The target is an ankyrin repeat-containing domain protein from Petromyces alliaceus, possibly a single domain of it, and the binder is a 93-residue minibinder.

Target sequence: MRSLYLAAYNGHESTVRLLLGHGATIGTEWRCLKDIGRSGNSGIIMAFVEACSSITDETHRKWALENLWGDM

Starting design: SPELDRTIRPLPPGTLAAARFFVRIISDMLREIRRRPRRYTAAQIRAYGEYGRISYRKFHAKHGRFMPRSVQRALRRAAREMDAEFGALARAA

Here is the predicted structure of the unmutated complex.
Amino acid sequence: MRSLYLAAYNGHESTVRLLLGHGATIGTEWRCLKDIGRSGNSGIIMAFVEACSSITDETHRKWALENLWGDM
Amino acid sequence: SPELDRTIRPLPPGTLAAARFFVRIISDMLREIRRRPRRYTAAQIRAYGEYGRISYRKFHAKHGRFMPRSVQRALRRAAREMDAEFGALARAA
């Protein structure tokens, strides 16, 4: 499990934002993304949505945003 | 909005929780961007709007379409209003 998602699971918003700011990217870890969305931690969800704005491929960006809803 | 809250309050507890969660998350995003407008780029604000639209679509498919029609109309209007606000904020950024 990548450090980005471990920090997110532990609720460490500042670490999440630090890792994203230093080039950590959203990959294909759909289950991890759903877990983040399901958490209801708005600060961490916002950090991931902001990171999605940097995904140039529209299909990948939409896919990531859809998984961040977390089947709530 | 106090009007929306009154409209959804009679919903069953699980359904009410889902509706409140959807509205709260998207409203919180709008409030944060308004509080610190220079912190966010237009691209980031557009991504927030996109997340809101996706969230409404998935929320409606899972929960909303089974709610009373008056509730459905209120939630759709709220979603459209919030989406318009993201659009305006992105243009201003």
């Amino acid at each position: 499990m990548r450090s980005l998602y471990l920090a997110a699971y532990n609720g460490h918003e500042s670490t999440v934002r630090l890792l994203l700011g230093h080039g950590a990217t959203i990959g294909t870890e759909w289950r991890c993304l759903k877990d983040i969305g399901r958490s209801g931690n708005s600060g961490i969800i916002m950090a991931f949505v902001e990171a999605c704005s940097s995904i140039t491929d529209e299909t990948h960006r939409k896919w990531a945003l859809e998984n961040l809803w977390g089947d709530m | 909005s106090p009007e929306l809250d009154r409209t959804i309050r009679p919903l069953p507890p699980g359904t009410l929780a889902a509706a409140r969660f959807f509205v709260r998350i998207i409203s919180d995003m709008l409030r944060e961007i308004r509080r610190r407008p220079r912190r966010y780029t237009a691209a980031q604000i557009r991504a927030y709007g996109e997340y809101g639209r996706i969230s409404y679509r998935k929320f409606h498919a899972k929960h909303g379409r089974f709610m009373p029609r008056s509730v459905q109309r209120a939630l759709r209007r709220a979603a459209r209003e919030m989406d318009a606000e993201f659009g305006a904020l992105a243009r201003a950024a």

The site is mostly helical. It includes the target's nonpolar Ile45, Met46, Val49, Leu65, Leu68 and Trp69, charged residues such as Glu50, Arg61 and Glu66, and loop residues Gly40, Asp71 and Met72. The binder meets it mainly with helices 2 and 3. All structures and binding effects described here come from computation, and none has been measured.

## Mutant 1: E50M, F59G

Predicted affinity after E50M and F59G is about unchanged. In binder helix 3, Met50 keeps the contact with target Leu65 but gives up the glutamate's salt bridge to Arg61 and its packing on Lys62. Binder position 59 only grazes target Trp69, with or without its ring. The salt bridge looks dispensable, and the starting sequence remains the working design.

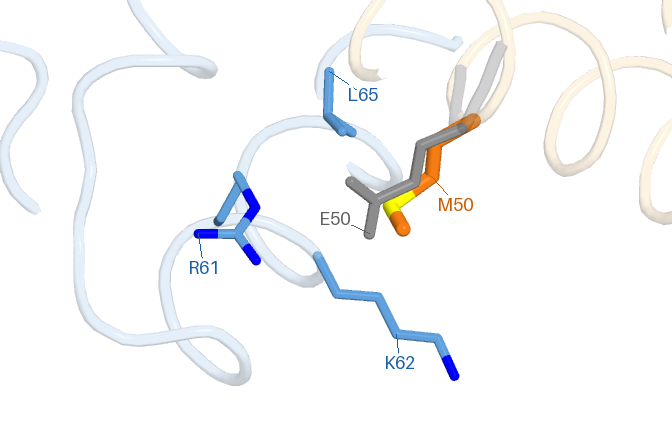
E50M beside target Arg61, Lys62 and Leu65, with the old side chain gray, the new one orange and target residues blue. The close-ups each come from a single predicted structure, whose polar contacts are dashed; the description keeps to bonds found in a majority of the models.

## Mutant 2: F21H, I33V

With F21H and I33V, modelled binding improves over the working design. In binder helix 2, Phe21 lay against target Gly40 and Met72; His21 keeps Met72, reaches Arg38 and hydrogen-bonds to the Gly37 backbone. Binder Val33 brushes target Met46, where isoleucine had no steady contact. A ring that can also bond to exposed backbone plausibly helps, though neither mutation is tested alone. Both enter the working design.

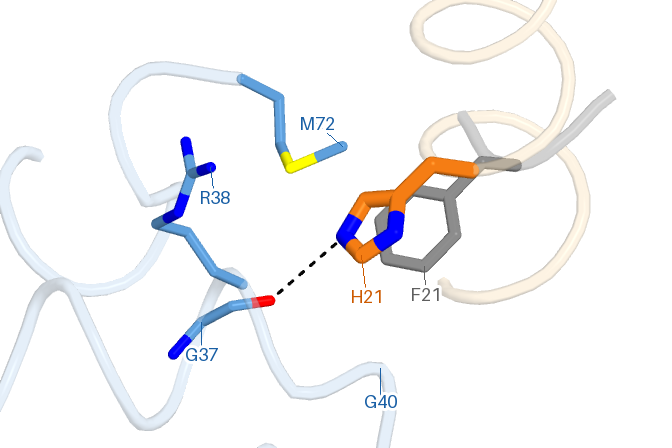
F21H with target Gly37, Arg38, Gly40 and Met72.

## Mutant 3: E50P, K58S

The verdict on E50P with K58S is a far weaker predicted binder. Binder Pro50 loses both target Arg61 and Leu65, while Ser58, further along helix 3, keeps target Trp69 but no longer reaches Glu66. Since methionine was tolerated at 50, the likelier causes are proline disturbing the helix, the shorter side chain at 58, or both.

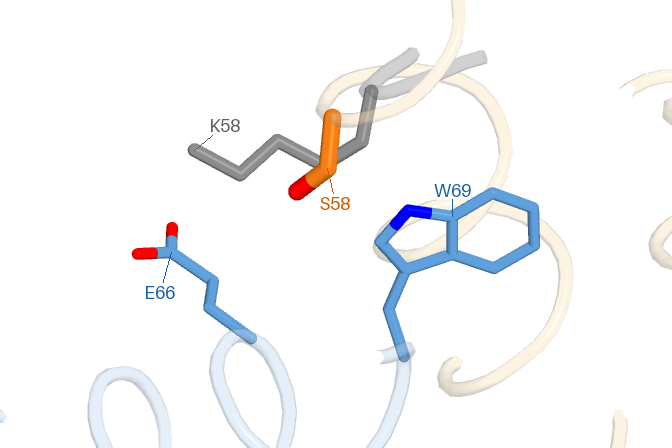
K58S with target Glu66 and Trp69.

## Mutant 4: R39H, E50N

The R39H, E50N mutant appears, by prediction, to bind about as well as the working design. Binder loop residue Arg39 sat near the like-charged target Arg17, and histidine makes no steady contact. Binder Asn50 drops the bridge to target Arg61 and only skims Leu65. Relieved repulsion might offset the lost bridge, or both may matter little. Neither mutation is kept.

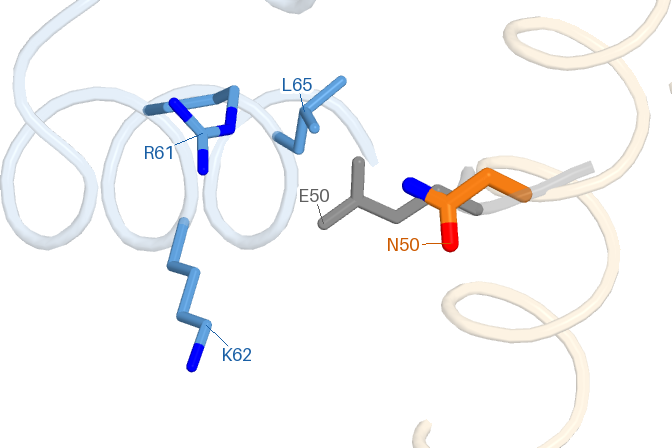
E50N with target Arg61, Lys62 and Leu65.

## Mutant 5: D28S, Y48F

After D28S and Y48F, expected affinity is much the same. In binder helix 2, Ser28 loses the aspartate's hydrogen bond to target Ser42. In helix 3, Phe48 still covers target Met46, Val49 and Glu50, but has no hydroxyl to bond with that glutamate. Neither hydrogen bond seems essential, and the working design stands.

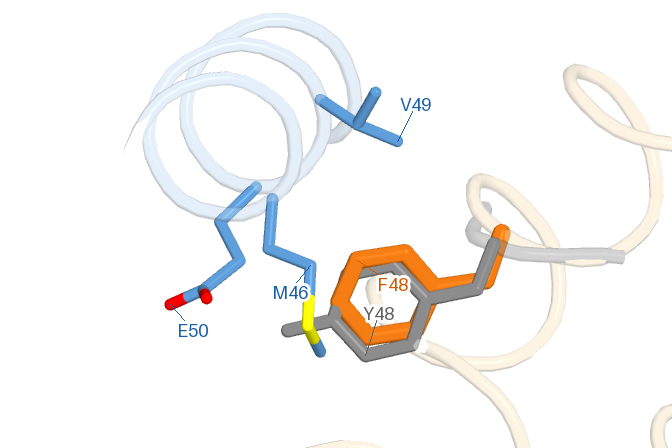
Y48F with target Met46, Val49 and Glu50.

## Mutant 6: R24E, K58P

With R24E and K58P, modelled binding deteriorates sharply. Binder Arg24, in helix 2, donated a hydrogen bond to the backbone of target Gly40, which glutamate cannot do. Binder Pro58 stays against target Trp69 but loses Glu66. As in mutant 3, a proline enters helix 3 and Lys58 disappears, so helix distortion and lost contacts cannot be told apart.

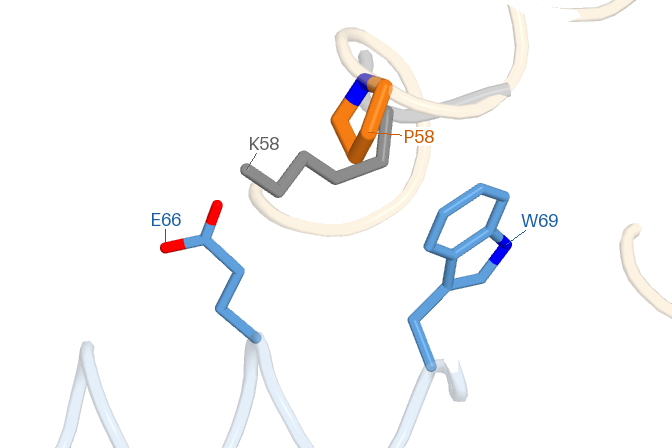
K58P with target Glu66 and Trp69.

## Mutant 7: Y51Q, S55V

Y51Q with S55V gives a much poorer predicted binder. Tyr51, in binder helix 3, touches target Ile45, Val49, Leu65, Leu68 and Trp69 and hydrogen-bonds to the Leu68 backbone. Glutamine bonds to Trp69 instead and loses Ile45 and Leu68. Binder Val55 adds target Met72 to its Trp69 contact. Replacing a broad ring with a flexible polar chain in this nonpolar pocket probably costs most, though valine may contribute.

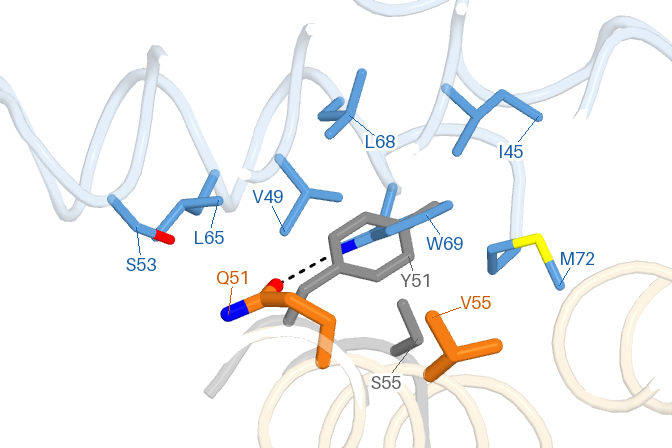
Y51Q and S55V with target Ile45, Val49, Ser53, Leu65, Leu68, Trp69 and Met72.

## Mutant 8: E50Y, F59Y

The E50Y, F59Y mutant seems level with the working design in computed affinity. Binder Tyr50 rests on target Leu65 without the Arg61 salt bridge, and binder Tyr59 touches target Trp69 as lightly as phenylalanine did. Position 50 evidently accepts quite different side chains. The working design is unchanged.

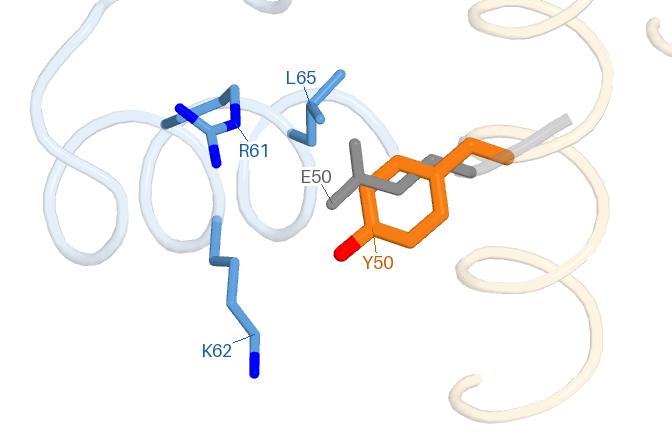
E50Y with target Arg61, Lys62 and Leu65.

## Mutant 9: I25T, M29K

Predicted affinity after I25T and M29K holds roughly steady. In binder helix 2, Thr25 trades contacts with target Gly40 and Ile45 for Met46 and a hydrogen bond to Ser42. Binder Lys29 keeps target Met46, loses Ile45 and brings positive charge near Arg17. The new bond may balance these costs, but the pair is not adopted.

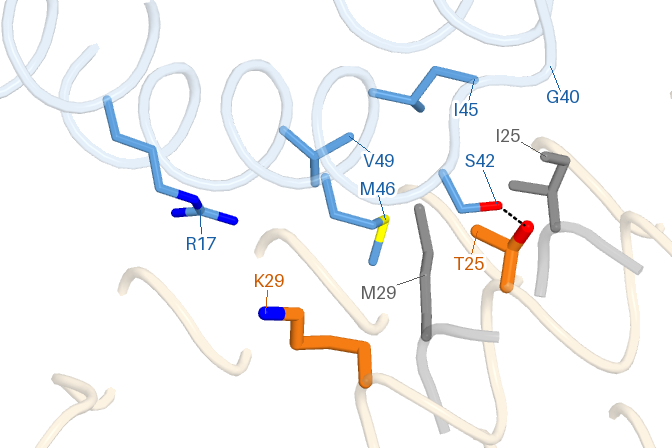
I25T and M29K with target Arg17, Gly40, Ser42, Ile45, Met46 and Val49.

## Mutant 10: I25H, Y48V

With I25H and Y48V, modelled binding stays about where it was. Binder His25 retains target Ile45 but leaves Gly40 and Ser42. Binder Val48 holds target Met46 and Val49 while losing Glu50 entirely. A small nonpolar side chain thus appears sufficient at 48. The working design stays.

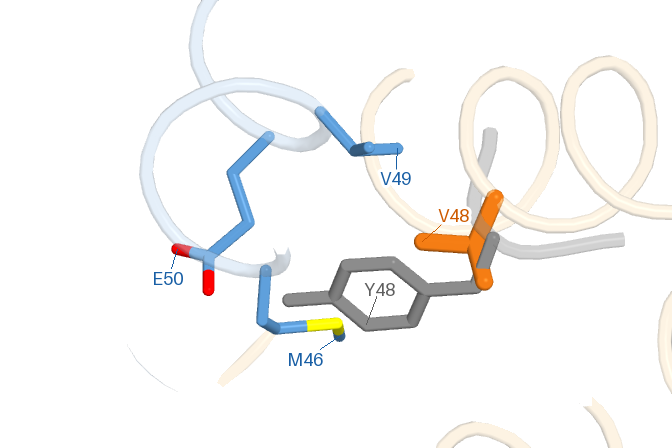
Y48V with target Met46, Val49 and Glu50.

## Mutant 11: Y40M, I54V

Y40M with I54V yields a roughly equivalent predicted binder. In the binder loop, Met40 lies against target Glu50, whereas tyrosine lay against Met46. In binder helix 3, Val54 preserves both of isoleucine's contacts, target Leu65 and Glu66, suggesting that the extra carbon adds little. Neither change is carried forward.

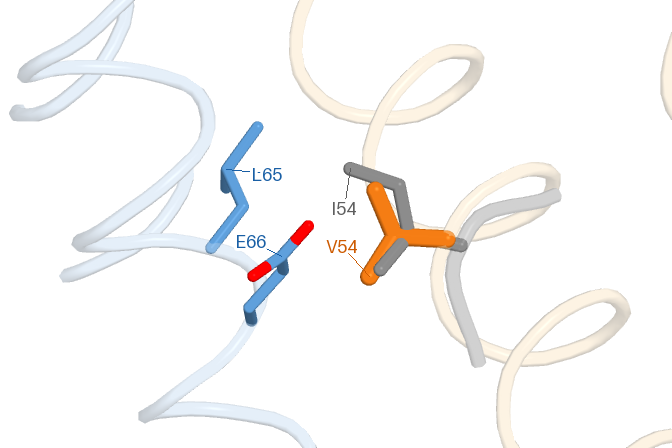
I54V with target Leu65 and Glu66.

## Mutant 12: A43L, Y51H

The A43L, Y51H mutant comes out below the working design in predicted affinity. Binder position 43, in helix 3, hardly reaches target Ser53 as either residue. Binder His51 keeps target Val49 and Leu68 but loses Ile45, Leu65, Trp69 and the backbone hydrogen bond. In this model the smaller ring fills less of the pocket, a plausible cause, although Leu43 is not ruled out.

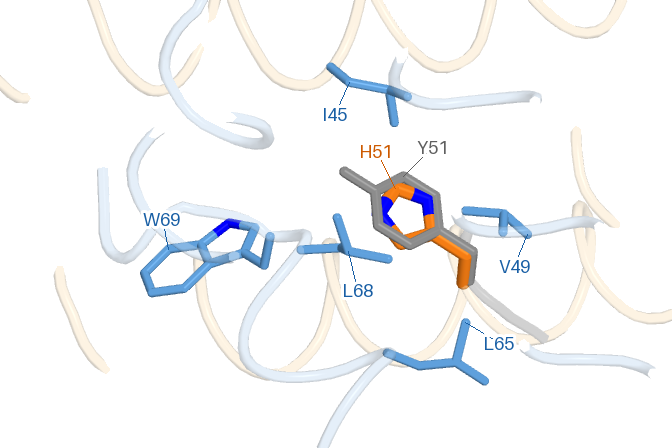
Y51H with target Ile45, Val49, Leu65, Leu68 and Trp69.

## Mutant 13: T7I, Y48I

Expected affinity after T7I and Y48I is improved. Position 7, in binder helix 1, has no steady target contact before or after. Binder Ile48 packs against target Met46 and Val49 and gives up Glu50, while binder His21, Phe22 and Phe59 gain packing on target Trp69. Isoleucine may let the helices settle more snugly, but valine made the same contacts at 48 without a gain, so the cause remains uncertain. Both mutations join the working design.

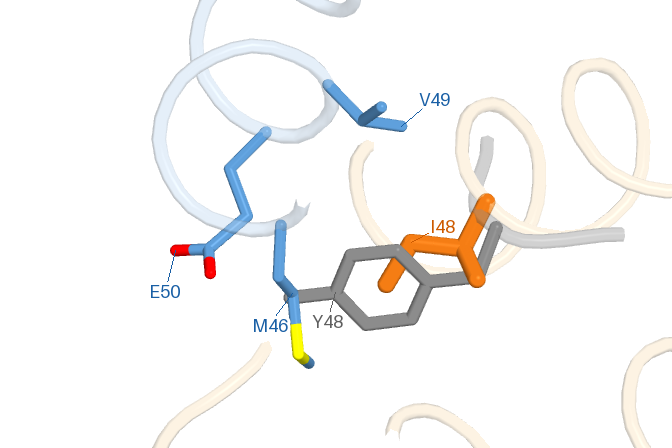
Y48I with target Met46, Val49 and Glu50.

## Mutant 14: Y51E, K62L

With Y51E and K62L, predicted binding falls steeply. The complex cannot be modelled reliably, so the new contacts are unknown. Glutamate would put a charge into the nonpolar pocket that binder Tyr51 fills. Leucine, in the same helix, cannot make the side-chain hydrogen bond that binder Lys62 could offer the target Asp71 backbone. Either could contribute.

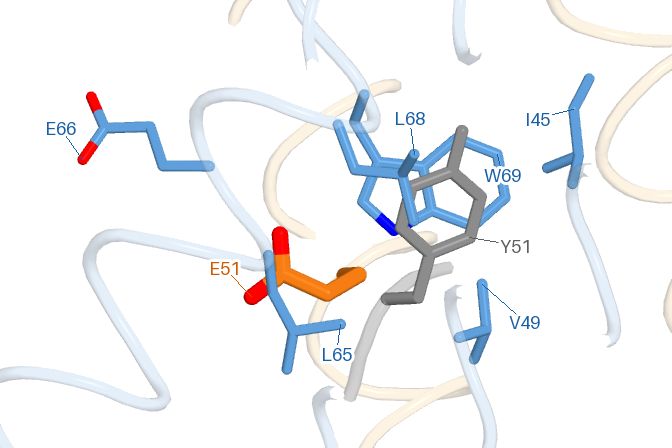
Y51E with target Ile45, Val49, Leu65, Glu66, Leu68 and Trp69.

## Mutant 15: F22R, F59Y

The verdict on F22R with F59Y is a weaker predicted binder. In binder helix 2, Arg22 exchanges phenylalanine's packing on target Trp69 for a hydrogen bond to its backbone and a contact with Met72. Binder Tyr59 stays on Trp69. F59Y was tolerated in mutant 8, on an earlier working design, so the loss of nonpolar cover at 22 is the likelier cause.

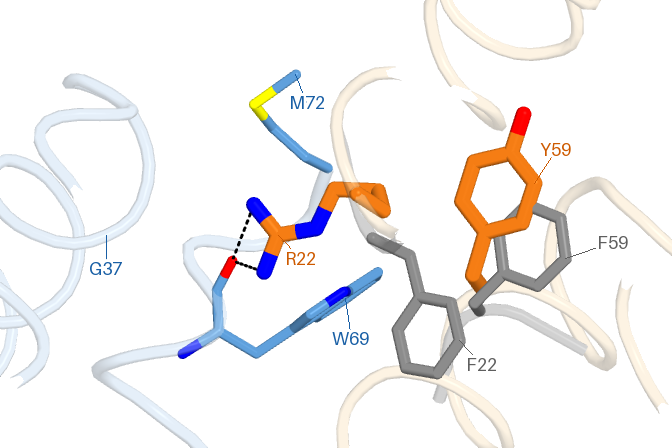
F22R and F59Y with target Gly37, Trp69 and Met72.

## Mutant 16: I25D, Y51Q

The I25D, Y51Q mutant is predicted to bind far more weakly than the working design. No dependable bound arrangement emerges. Aspartate introduces a charge where binder Ile25 lay against target Gly40 and Ser42, and glutamine again removes the binder's ring from the pocket by target Leu68. Both Y51Q mutants fare badly, which points to position 51 without clearing Asp25.

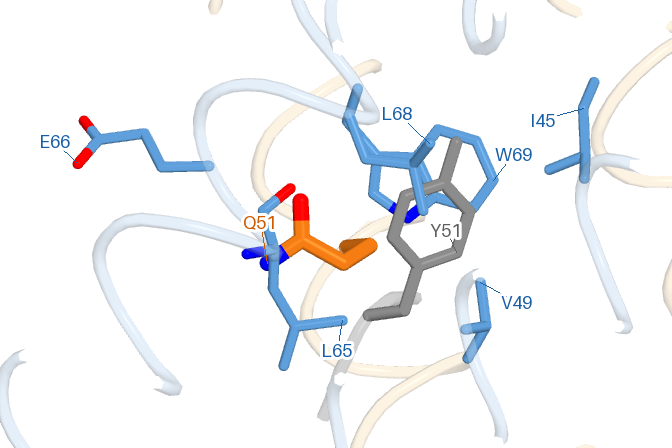
Y51Q with target Ile45, Val49, Leu65, Glu66, Leu68 and Trp69.

## Mutant 17: F22I, Y51H

Computed affinity after F22I and Y51H is about unchanged. Binder Ile22 keeps the packing on target Trp69. Binder His51 contacts target Val49, Leu68 and Trp69, loses Ile45, and hydrogen-bonds to the backbone of Leu65 instead of Leu68. Unlike in mutant 12, it holds Trp69 and a backbone bond, so histidine can apparently stand in for tyrosine in some surroundings. The pair is not kept.

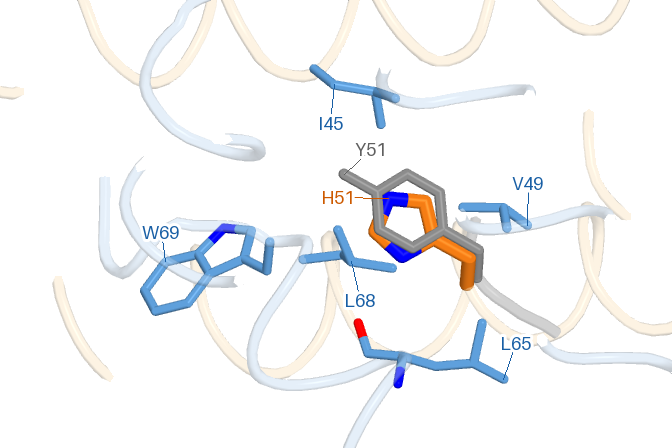
Y51H with target Ile45, Val49, Leu65, Leu68 and Trp69.

## Final design and target preferences

The best design overall is mutant 13, carrying T7I, F21H, I33V and Y48I. It is predicted to bind far better than the start, with a confidently modelled interface.

Final sequence: SPELDRIIRPLPPGTLAAARHFVRIISDMLREVRRRPRRYTAAQIRAIGEYGRISYRKFHAKHGRFMPRSVQRALRRAAREMDAEFGALARAA

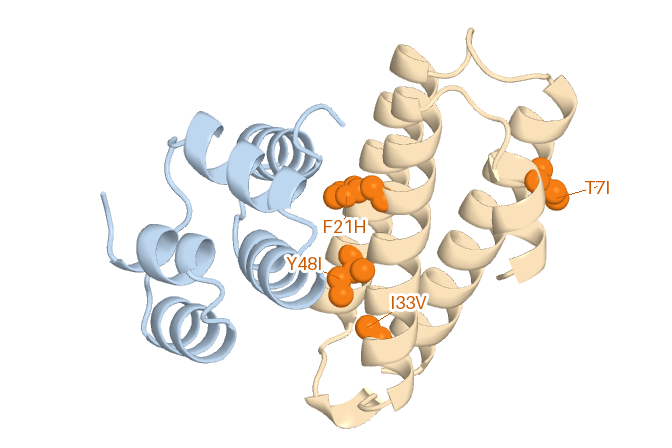
The final complex, with the target pale blue, the binder pale orange and side chains that differ from the start as orange spheres.

The predictions favor a ring with a hydrogen-bond donor at binder position 51, filling the pocket of target Ile45, Val49, Leu65, Leu68 and Trp69. Tyrosine is the most dependable choice, and histidine works only in some settings. Around it, they favor nonpolar side chains at binder 22 against target Trp69, at 48 against Met46 and Val49, and at 54 against Leu65. Histidine at binder 21, bonding to the target Gly37 backbone, and isoleucine at 48 each belong to an improving pair, so their separate effects are unknown.

Binder positions 25, 28, 50 and 59 tolerate some variety, and the salt bridge to target Arg61 appears optional. The predictions argue against proline in helix 3, glutamine or glutamate at 51, and arginine at 22. Binder Arg24, Lys58 and Lys62 are safest retained, and aspartate at 25 avoided, although those changes appear only alongside other suspect mutations.